Biochemist: A tryptophan sits on a strand of this target, just ahead of a proline-rich loop, and a nanobody is modelled against it. The target is a PadR N-terminal domain-containing transcription regulator from Alphaproteobacteria.

The target sequence is: MKRNRPLSSQAQDLLAILASAPNDWCYGYELMKATGIKSGTLYPVLMRLDERGLLESKWTPPDVEGKPPRHAYRLTDAGLKAAREVKASSPTLTSFKEQTA

The starting nanobody is: QVQLQESGGGLVQAGGSLRLSCAASEHISRITAVGWFRQAPGKEREFVAAISYFFDTTYYADSVKGRFTISRDNAKRTQYLQMSSLKPEDTAVYYCAAQEKYSDTVGEEDMDYWGQGTQVTVSS

The two are predicted to dock like this:
């Protein structure tokens, strides 16, 4: 229970990026490019999201026979819920509705 | 510096089985993944199988899927490749490799430590 500390700003950034395309599997290098987070920080954060059940990963097959696979990442249903909760706690959410009203 | 040593290779008839071992010479607390590669005569080294300790997942090349199984013995700091239903096309030098700095891929360039290789020969 108290083991689940508040998510870091890097974790929140990753949740937001992953939630923007929730059905797509993303590679770590794409996440680094989108967030500016370096690999030494990115992968430990992804691992912690996975440990919390917010992230799932899979190996994607290589395009070329004999080449290695690559890990890809996606939010679980719980991860999507967490992403909405992060977004809902931000003041920018209330100002964002100008495109509808 | 970590060094890896493969063992368990040898000559076996088609349909047979072998278990390869990969033992680390030093600490393994920082290892994030282990991979197996093989190189047949006149061919480039190719990916066989990997296990990610970071996400606790395994992957097998299509050519070995269902026949090869990666496992580990944490107490012995040893990783195994169980090979069954062996075919002449599996004949190669088999290498284990370990990744310390995590990457999404487990290619040759992503491995920090390599074993010397062990010969597996499958006769028809």
């Amino acid at each position: 229970m108290k083991r689940n500390r508040p998510l870091s700003s890097q974790a929140q950034d990753l949740l937001a990026i992953l939630a923007s395309a929730p059905n797509d599997w993303c590679y770590g290098y794409e996440l680094m490019k989108a967030t500016g987070i370096k690999s030494g920080t990115l992968y430990p954060v992804l691992m912690r999201l996975d440990e919390r059940g917010l992230l799932e990963s899979k190996w994607t097959p290589p395009d070329v026979e004999g080449k290695p696979p690559r890990h890809a990442y996606r939010l679980t249903d719980a991860g999507l819920k967490a992403a909405r909760e992060v977004k809902a706690s931000s003041p920018t959410l209330t100002s964002f509705k100008e495109q509808t009203a | 510096q970590v060094q890896l040593q493969e063992s368990g290779g040898g000559l076996v008839q088609a349909g047979g089985s072998l278990r390869l071992s990969c033992a680390a010479s030093e600490h393994i607390s920082r290892i994030t993944a282990v991979g197996w590669f093989r190189q047949a005569p006149g061919k480039e080294r190719e990916f066989v199988a990997a296990i990610s300790y970071f996400f606790d997942t395994t992957y097998y090349a299509d050519s070995v899927k269902g026949r090869f199984t990666i496992s580990r013995d944490n107490a012995k700091r040893t990783q195994y490749l169980q090979m069954s239903s062996l075919k002449p096309e599996d004949t190669a030098v088999y290498y284990c490799a370990a990744q310390e700095k995590y990457s999404d891929t487990v290619g040759e360039e992503d491995m920090d430590y390599w074993g010397q290789g062990t010969q597996v020969t499958v006769s028809s």

How does it sit?

Structural biologist: All structures and binding outcomes here are computed, with none measured. Numbering runs sequentially along each chain, without an antibody scheme. The binder's CDR2 lies across that tryptophan, target Trp59, and the helix bearing Tyr43 and Met47. CDR3 reaches target Tyr43, Arg70, His71 and Tyr73, while the framework touches the loop at Pro69.

Biochemist: The first round puts leucine in place of Thr57 and valine in place of Asp104 on the binder. What happens?

Structural biologist: A large predicted loss. Thr57, in CDR2, hydrogen-bonds to target Trp59 and His71. Asp104, in CDR3, bonds to target Tyr43, Tyr73 and the Gly28 backbone. Neither new side chain can form hydrogen bonds, which may be why the model finds no reliable pose, but the two effects cannot be separated.

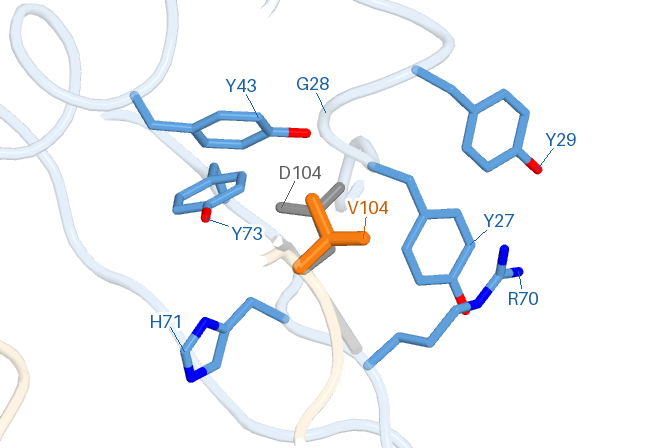
Valine in place of binder Asp104, near target Gly28, Tyr43 and Tyr73, with the old side chain gray, the new one orange and target residues blue. These views use one predicted model apiece and draw its polar contacts as dashes; a bond that most other predictions lack is treated as absent in the text.

Biochemist: What about phenylalanine in place of both Ser52 and Tyr59 in CDR2?

Structural biologist: That gives a predicted loss. Both positions still rest against target Trp59, the new Phe59 still touches target Pro69, and binder Asp104 even adds a bond to the target's Tyr29 backbone. These contacts don't account for the drop.

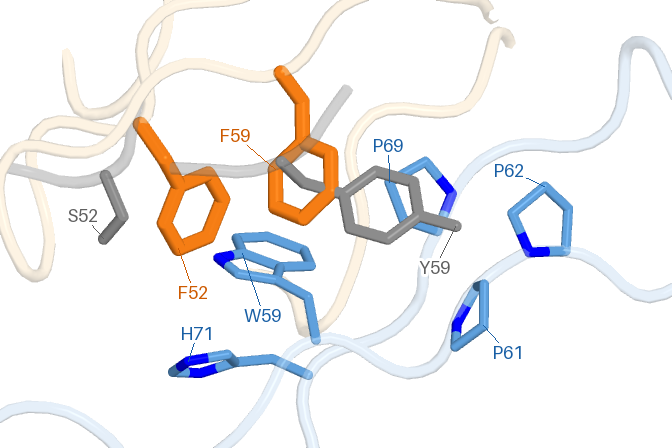
Phenylalanine in place of binder Ser52 and Tyr59, with target Trp59, Pro69 and His71.

Biochemist: And methionine in place of Phe54, with glutamate in place of Phe55?

Structural biologist: Again a predicted loss, with no dependable pose. In the running best these CDR2 rings cover the target helix: Phe54 lies on Tyr43 and Met47, and Phe55 on Leu46, Met47 and Asp50, as well as His71 and Tyr73 on the strand. A carboxylate probably suits that largely nonpolar patch poorly, especially beside Asp50, though the methionine confounds the comparison.

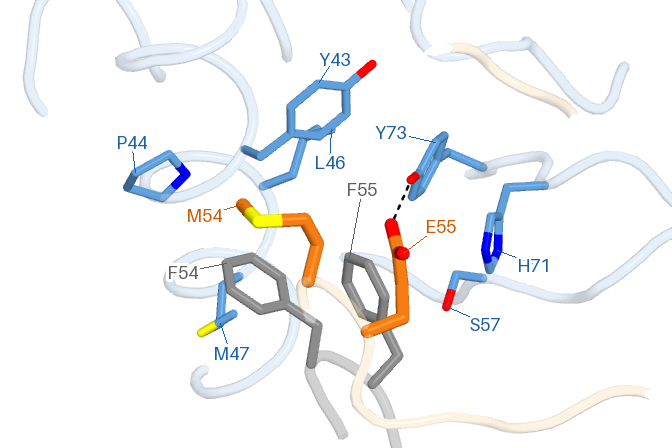
Methionine in place of binder Phe54 and glutamate in place of Phe55, with target Tyr43, Leu46, Met47 and Tyr73.

Biochemist: How does isoleucine in place of Ser52 fare alone?

Structural biologist: The prediction is essentially unchanged, so serine stays. Isoleucine keeps the contact with target Trp59 and extends to His71, while binder Thr57 trades its hydrogen bond to His71 for packing. There seems to be room for a branched side chain, but no net reward.

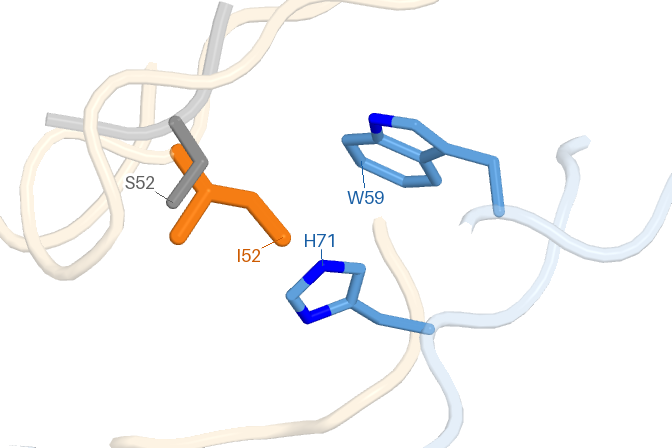
Isoleucine in place of binder Ser52, beside target Trp59 and His71.

Biochemist: Asparagine in place of Asp104 keeps nearly the same shape. What does it do?

Structural biologist: It brings a large predicted loss, and the complex can no longer be modelled with confidence. Aspartate accepts hydrogen bonds from the target's Gly28 backbone and the hydroxyls of Tyr43 and Tyr73. Asparagine removes the charge and turns an acceptor oxygen into a donor group. I infer that this cluster of donors needs a carboxylate.

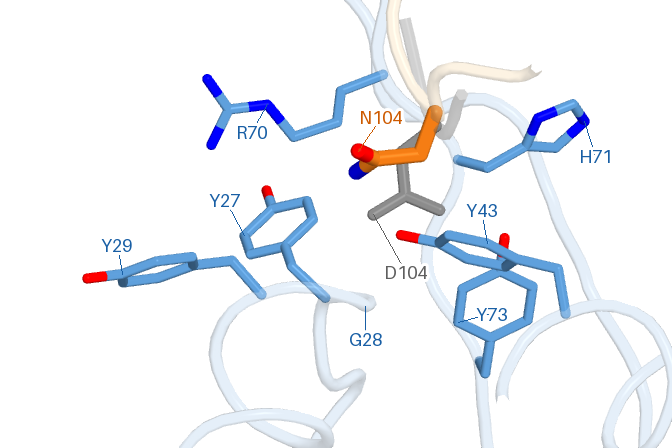
Asparagine in place of binder Asp104, with target Gly28, Tyr43, His71 and Tyr73.

Biochemist: Next is valine in place of the binder's Tyr59.

Structural biologist: Predicted binding holds about level, and the tyrosine is kept. Valine touches the same target residues, Trp59 and Pro69, so an aromatic ring appears dispensable in this design.

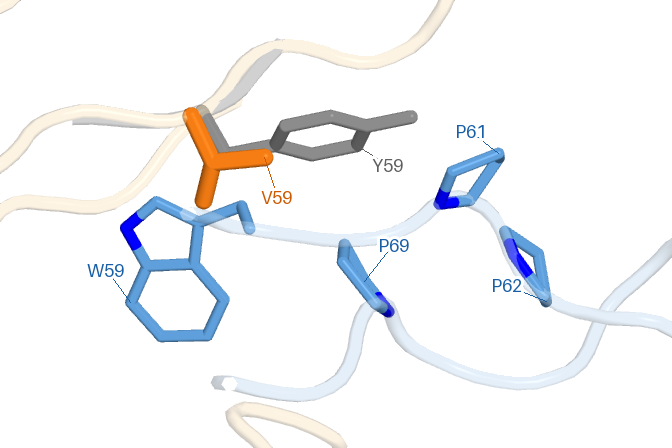
Valine in place of binder Tyr59, near target Trp59, Pro61 and Pro69.

Biochemist: What of serine in place of Thr57 and proline in place of Thr58?

Structural biologist: Neither a predicted gain nor a loss, so neither is carried forward. The binder's new serine hydrogen-bonds to target Trp59 through both side chain and backbone, though no longer to His71. Proline only grazes Trp59, as the threonine does. Keeping a small hydroxyl residue at 57 may be what makes the pair tolerable.

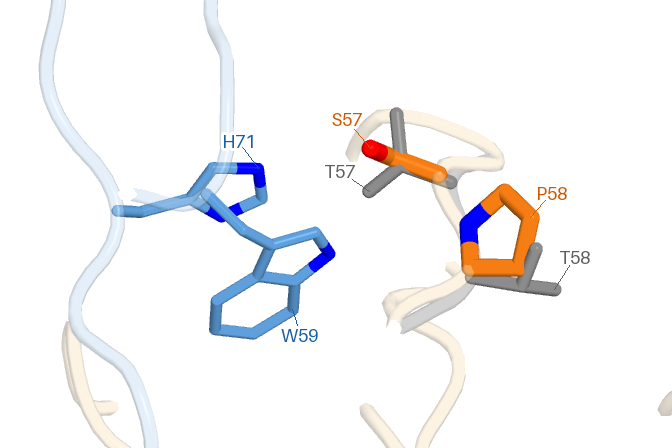
Serine in place of binder Thr57 and proline in place of Thr58, with target Trp59 and His71.

Biochemist: Now valine in place of Phe55, and asparagine in place of Thr105 in CDR3?

Structural biologist: The result is a predicted loss, with the pose uncertain. Valine is hydrophobic but probably too short to span target Leu46, Met47 and Tyr73 as the ring does. Thr105 normally rests on target Arg70, and its replacement could contribute too.

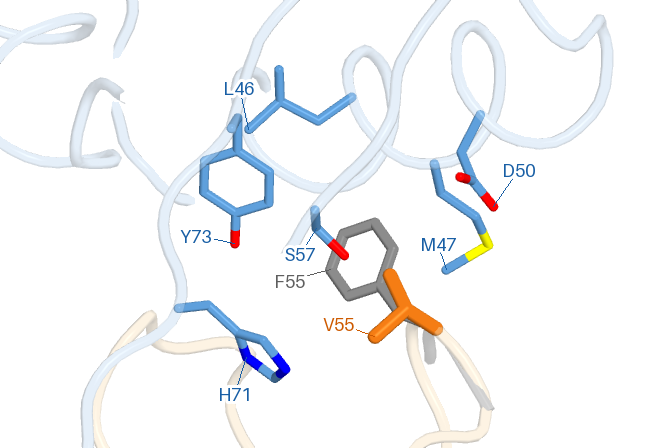
Valine in place of binder Phe55, with target Leu46, Met47, His71 and Tyr73.

Biochemist: And valine in place of Thr58, with proline in place of Glu108?

Structural biologist: A predicted gain, and this becomes the running best. Position 58 only brushes target Trp59 before and after, and 108, in CDR3, has no lasting target contact. Elsewhere, binder Phe47 now reaches target Lys67, and binder Tyr59 reaches Pro61. Valine favors extended backbone and proline restricts a loop, so the benefit could be conformational, but neither can be credited individually.

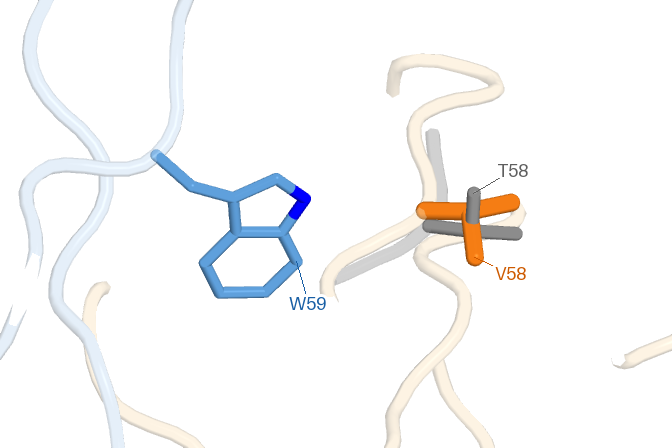
Valine in place of binder Thr58, near target Trp59.

Biochemist: On that design, what does leucine in place of Phe54 do?

Structural biologist: It gives a further predicted gain and joins the running best. The ring touches target Tyr43, Pro44 and Met47, whereas leucine touches only Met47. However, binder Thr57 gains a backbone hydrogen bond to target Trp59, and binder Asp104 shifts its packing from Arg70 to His71. Perhaps less bulk against the helix lets the neighbors settle better.

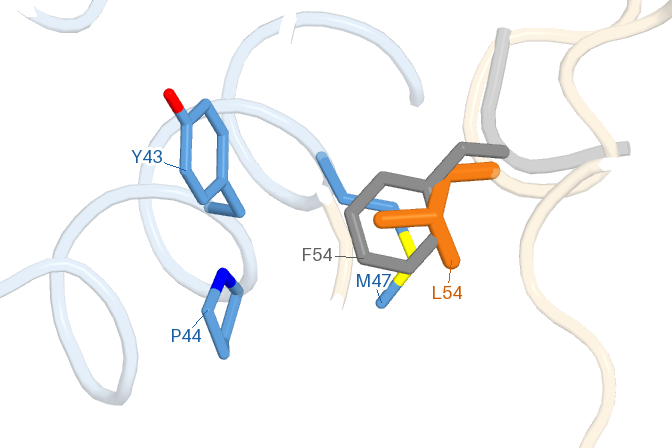
Leucine in place of binder Phe54, with target Tyr43, Pro44 and Met47.

Biochemist: Then valine in place of Phe55, together with glycine in place of Tyr102?

Structural biologist: The predicted loss is large. Valine leaves the target helix and lies along the strand, at Ser57, Lys58, Trp59 and His71. In CDR3, Tyr102 stacks against target Tyr43 and bonds to His71, while glycine hardly reaches Tyr43. Binder Thr57 also loses its bonds to Trp59. Removing both rings seems to unseat the interface.

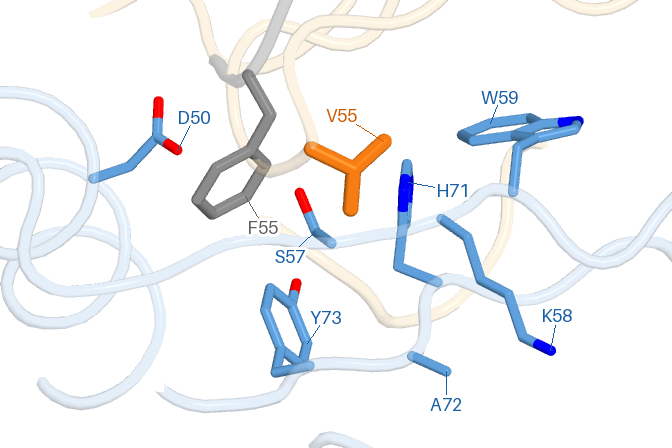
Valine in place of binder Phe55, with target Ser57, Lys58, Trp59 and His71.

Biochemist: What about leucine in place of Thr57 by itself?

Structural biologist: That is a predicted loss. Leucine packs along target Ser57, Lys58, Trp59 and His71, but the hydrogen bonds to Trp59 and His71 are gone. Nonpolar contact apparently cannot make up for them.

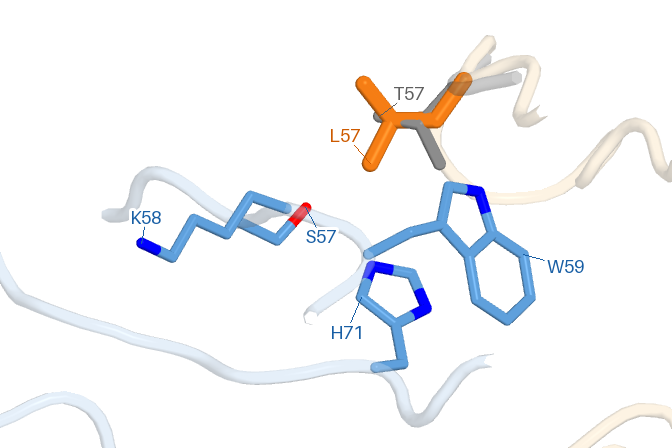
Leucine in place of binder Thr57, with target Ser57, Lys58, Trp59 and His71.

Biochemist: And leucine in place of the binder's Tyr59, with serine in place of Thr105?

Structural biologist: This pair also shows a predicted loss. Leucine keeps target Trp59, Pro61 and Pro69 but misses Pro62, while serine keeps Arg70 and adds Pro68. The binder's framework residues Glu46 and Phe47 lose their hold on target Gly66 and Lys67. That rearrangement at the loop may be the cost, though I can't assign it to either replacement.

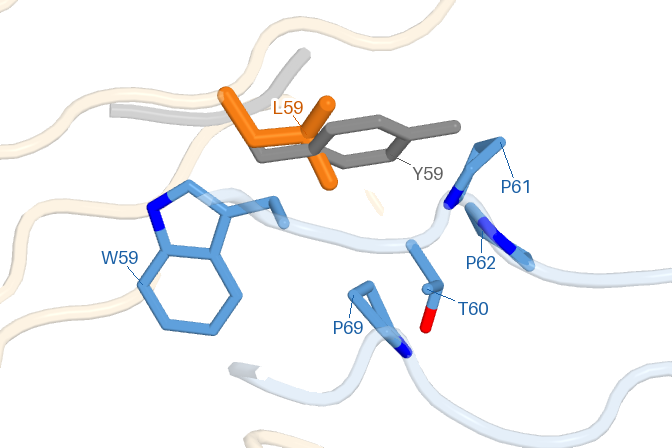
Leucine in place of binder Tyr59, with target Trp59, Pro61, Pro62 and Pro69.

Biochemist: How about aspartate in place of Phe55 and isoleucine in place of Tyr102?

Structural biologist: A large predicted loss, and no trustworthy pose emerges. Aspartate would bring a negative charge to the patch by target Leu46, Met47 and Asp50, and isoleucine offers target Tyr43 no flat ring. Either could hurt.

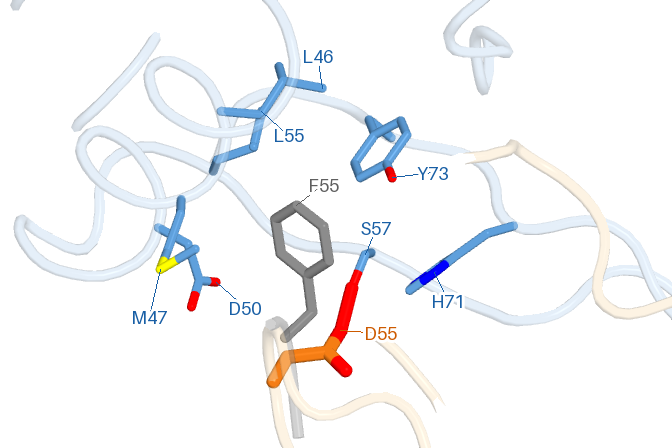
Aspartate in place of binder Phe55, with target Leu46, Met47, Asp50 and Tyr73.

Biochemist: Next, methionine in place of Leu54 and phenylalanine in place of Tyr102.

Structural biologist: Together they yield a predicted gain, and both enter the running best. Methionine keeps target Met47 and also reaches Tyr43, plausibly because its unbranched chain can adapt to the helix. Phenylalanine stays on Tyr43 and packs against target His71, where tyrosine makes a hydrogen bond. The hydroxyl thus seems unnecessary, although the gain belongs to the pair.

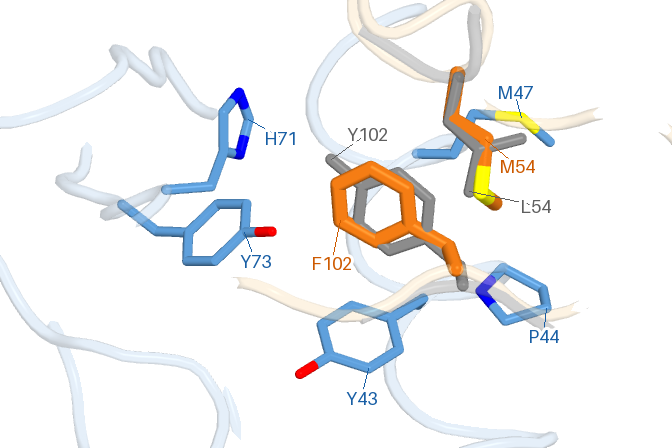
Methionine in place of binder Leu54 and phenylalanine in place of Tyr102, with target Tyr43, Met47 and His71.

Biochemist: What happens with tryptophan in place of Thr57?

Structural biologist: The model shows a large predicted loss. Tryptophan bonds to the backbone of target Ser57 and leans on Lys58 and Trp59, but gives up the threonine's bonds to Trp59 and His71. With serine tolerated and leucine unfavorable, this position appears to need something small and polar.

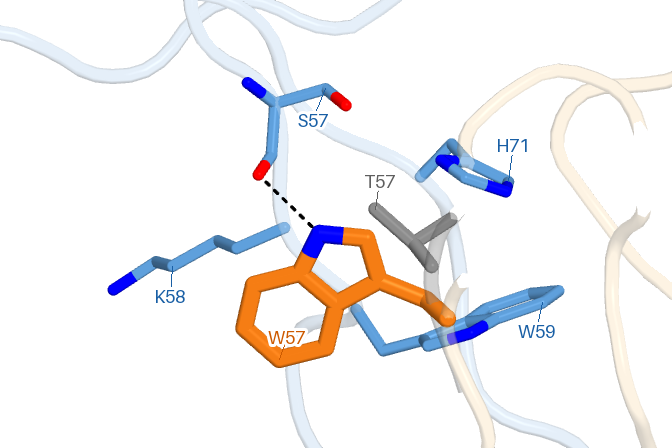
Tryptophan in place of binder Thr57, with target Ser57, Lys58, Trp59 and His71.

Biochemist: And asparagine in place of Phe55?

Structural biologist: That alone causes a large predicted loss. Asparagine hydrogen-bonds to target Ser57, abandoning the ring's contacts with Leu46, Met47, Asp50, His71 and Tyr73. Binder Met54 shifts from Tyr43 toward Asp50 and Tyr73, evidently without compensating. Since asparagine is neutral, losing the ring seems costly even when no charge is introduced.

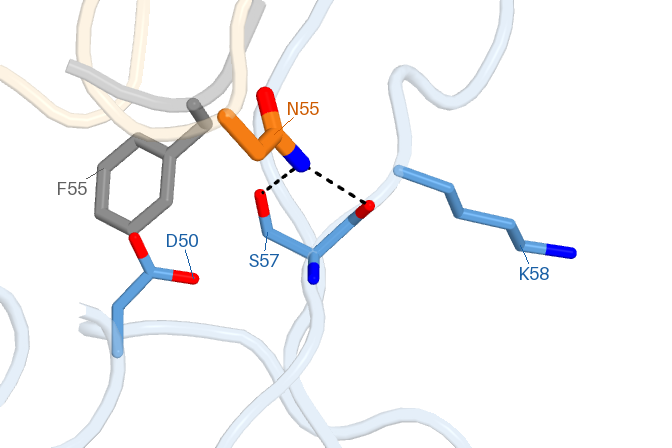
Asparagine in place of binder Phe55, with the old binder laid onto the new pose, near target Asp50, Ser57 and Lys58.

Biochemist: What about phenylalanine in place of Met54, with glutamate in place of Asp104?

Structural biologist: The outcome is a large predicted loss. Phenylalanine adds contact with target Pro44. Glutamate keeps the bonds to target Gly28 and Tyr43 and forms a salt bridge with Arg70, but loses the bond to Tyr73. Its extra length probably fits the donor cluster poorly. Phenylalanine at 54 already fares worse than leucine, however, so both may contribute.

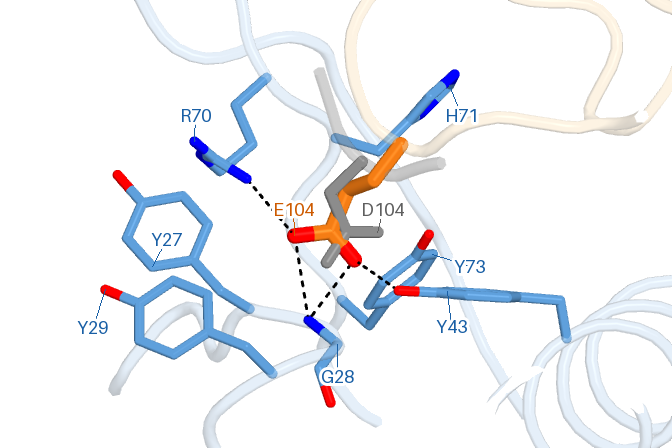
Glutamate in place of binder Asp104, with target Gly28, Tyr43, Arg70 and Tyr73.

Biochemist: Which design comes out best overall?

Structural biologist: The one with methionine in place of Phe54, valine in place of Thr58, phenylalanine in place of Tyr102 and proline in place of Glu108. It shows a large predicted gain over the start, with a confidently modelled interface.

Its sequence is: QVQLQESGGGLVQAGGSLRLSCAASEHISRITAVGWFRQAPGKEREFVAAISYMFDTVYYADSVKGRFTISRDNAKRTQYLQMSSLKPEDTAVYYCAAQEKFSDTVGPEDMDYWGQGTQVTVSS

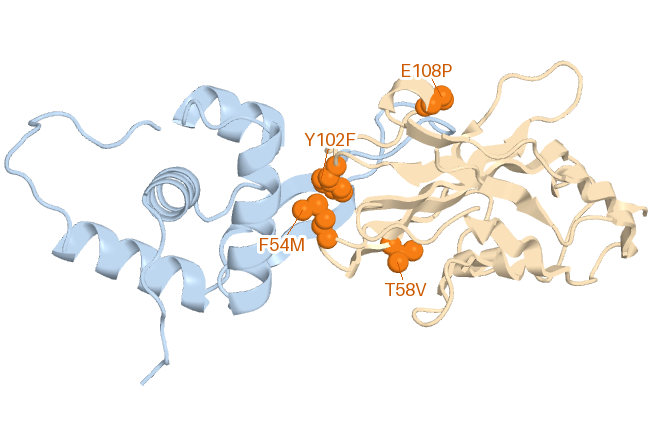
The whole final complex, with the target pale blue, the binder pale orange and the side chains that differ from the start as orange spheres.

Biochemist: So what does this target want from a binder?

Structural biologist: The predictions favor three anchors on the binder. Aspartate at 104 meets target Gly28, Tyr43 and Tyr73. Phenylalanine at 55 covers the patch around target Leu46, Met47 and His71. A small hydroxyl residue at 57 hydrogen-bonds to target Trp59.

Around these, they favor methionine or leucine at 54 against the target helix, and a ring at 102 against target Tyr43. Binder Phe47 and Tyr59 line the proline-rich loop in the best design, and Val58 and Pro108 help as a pair while making little contact.

The predictions argue against neutralizing 104, and probably against lengthening it. They also disfavor small or polar residues at 55 and bulky ones at 57, even when these make new contacts.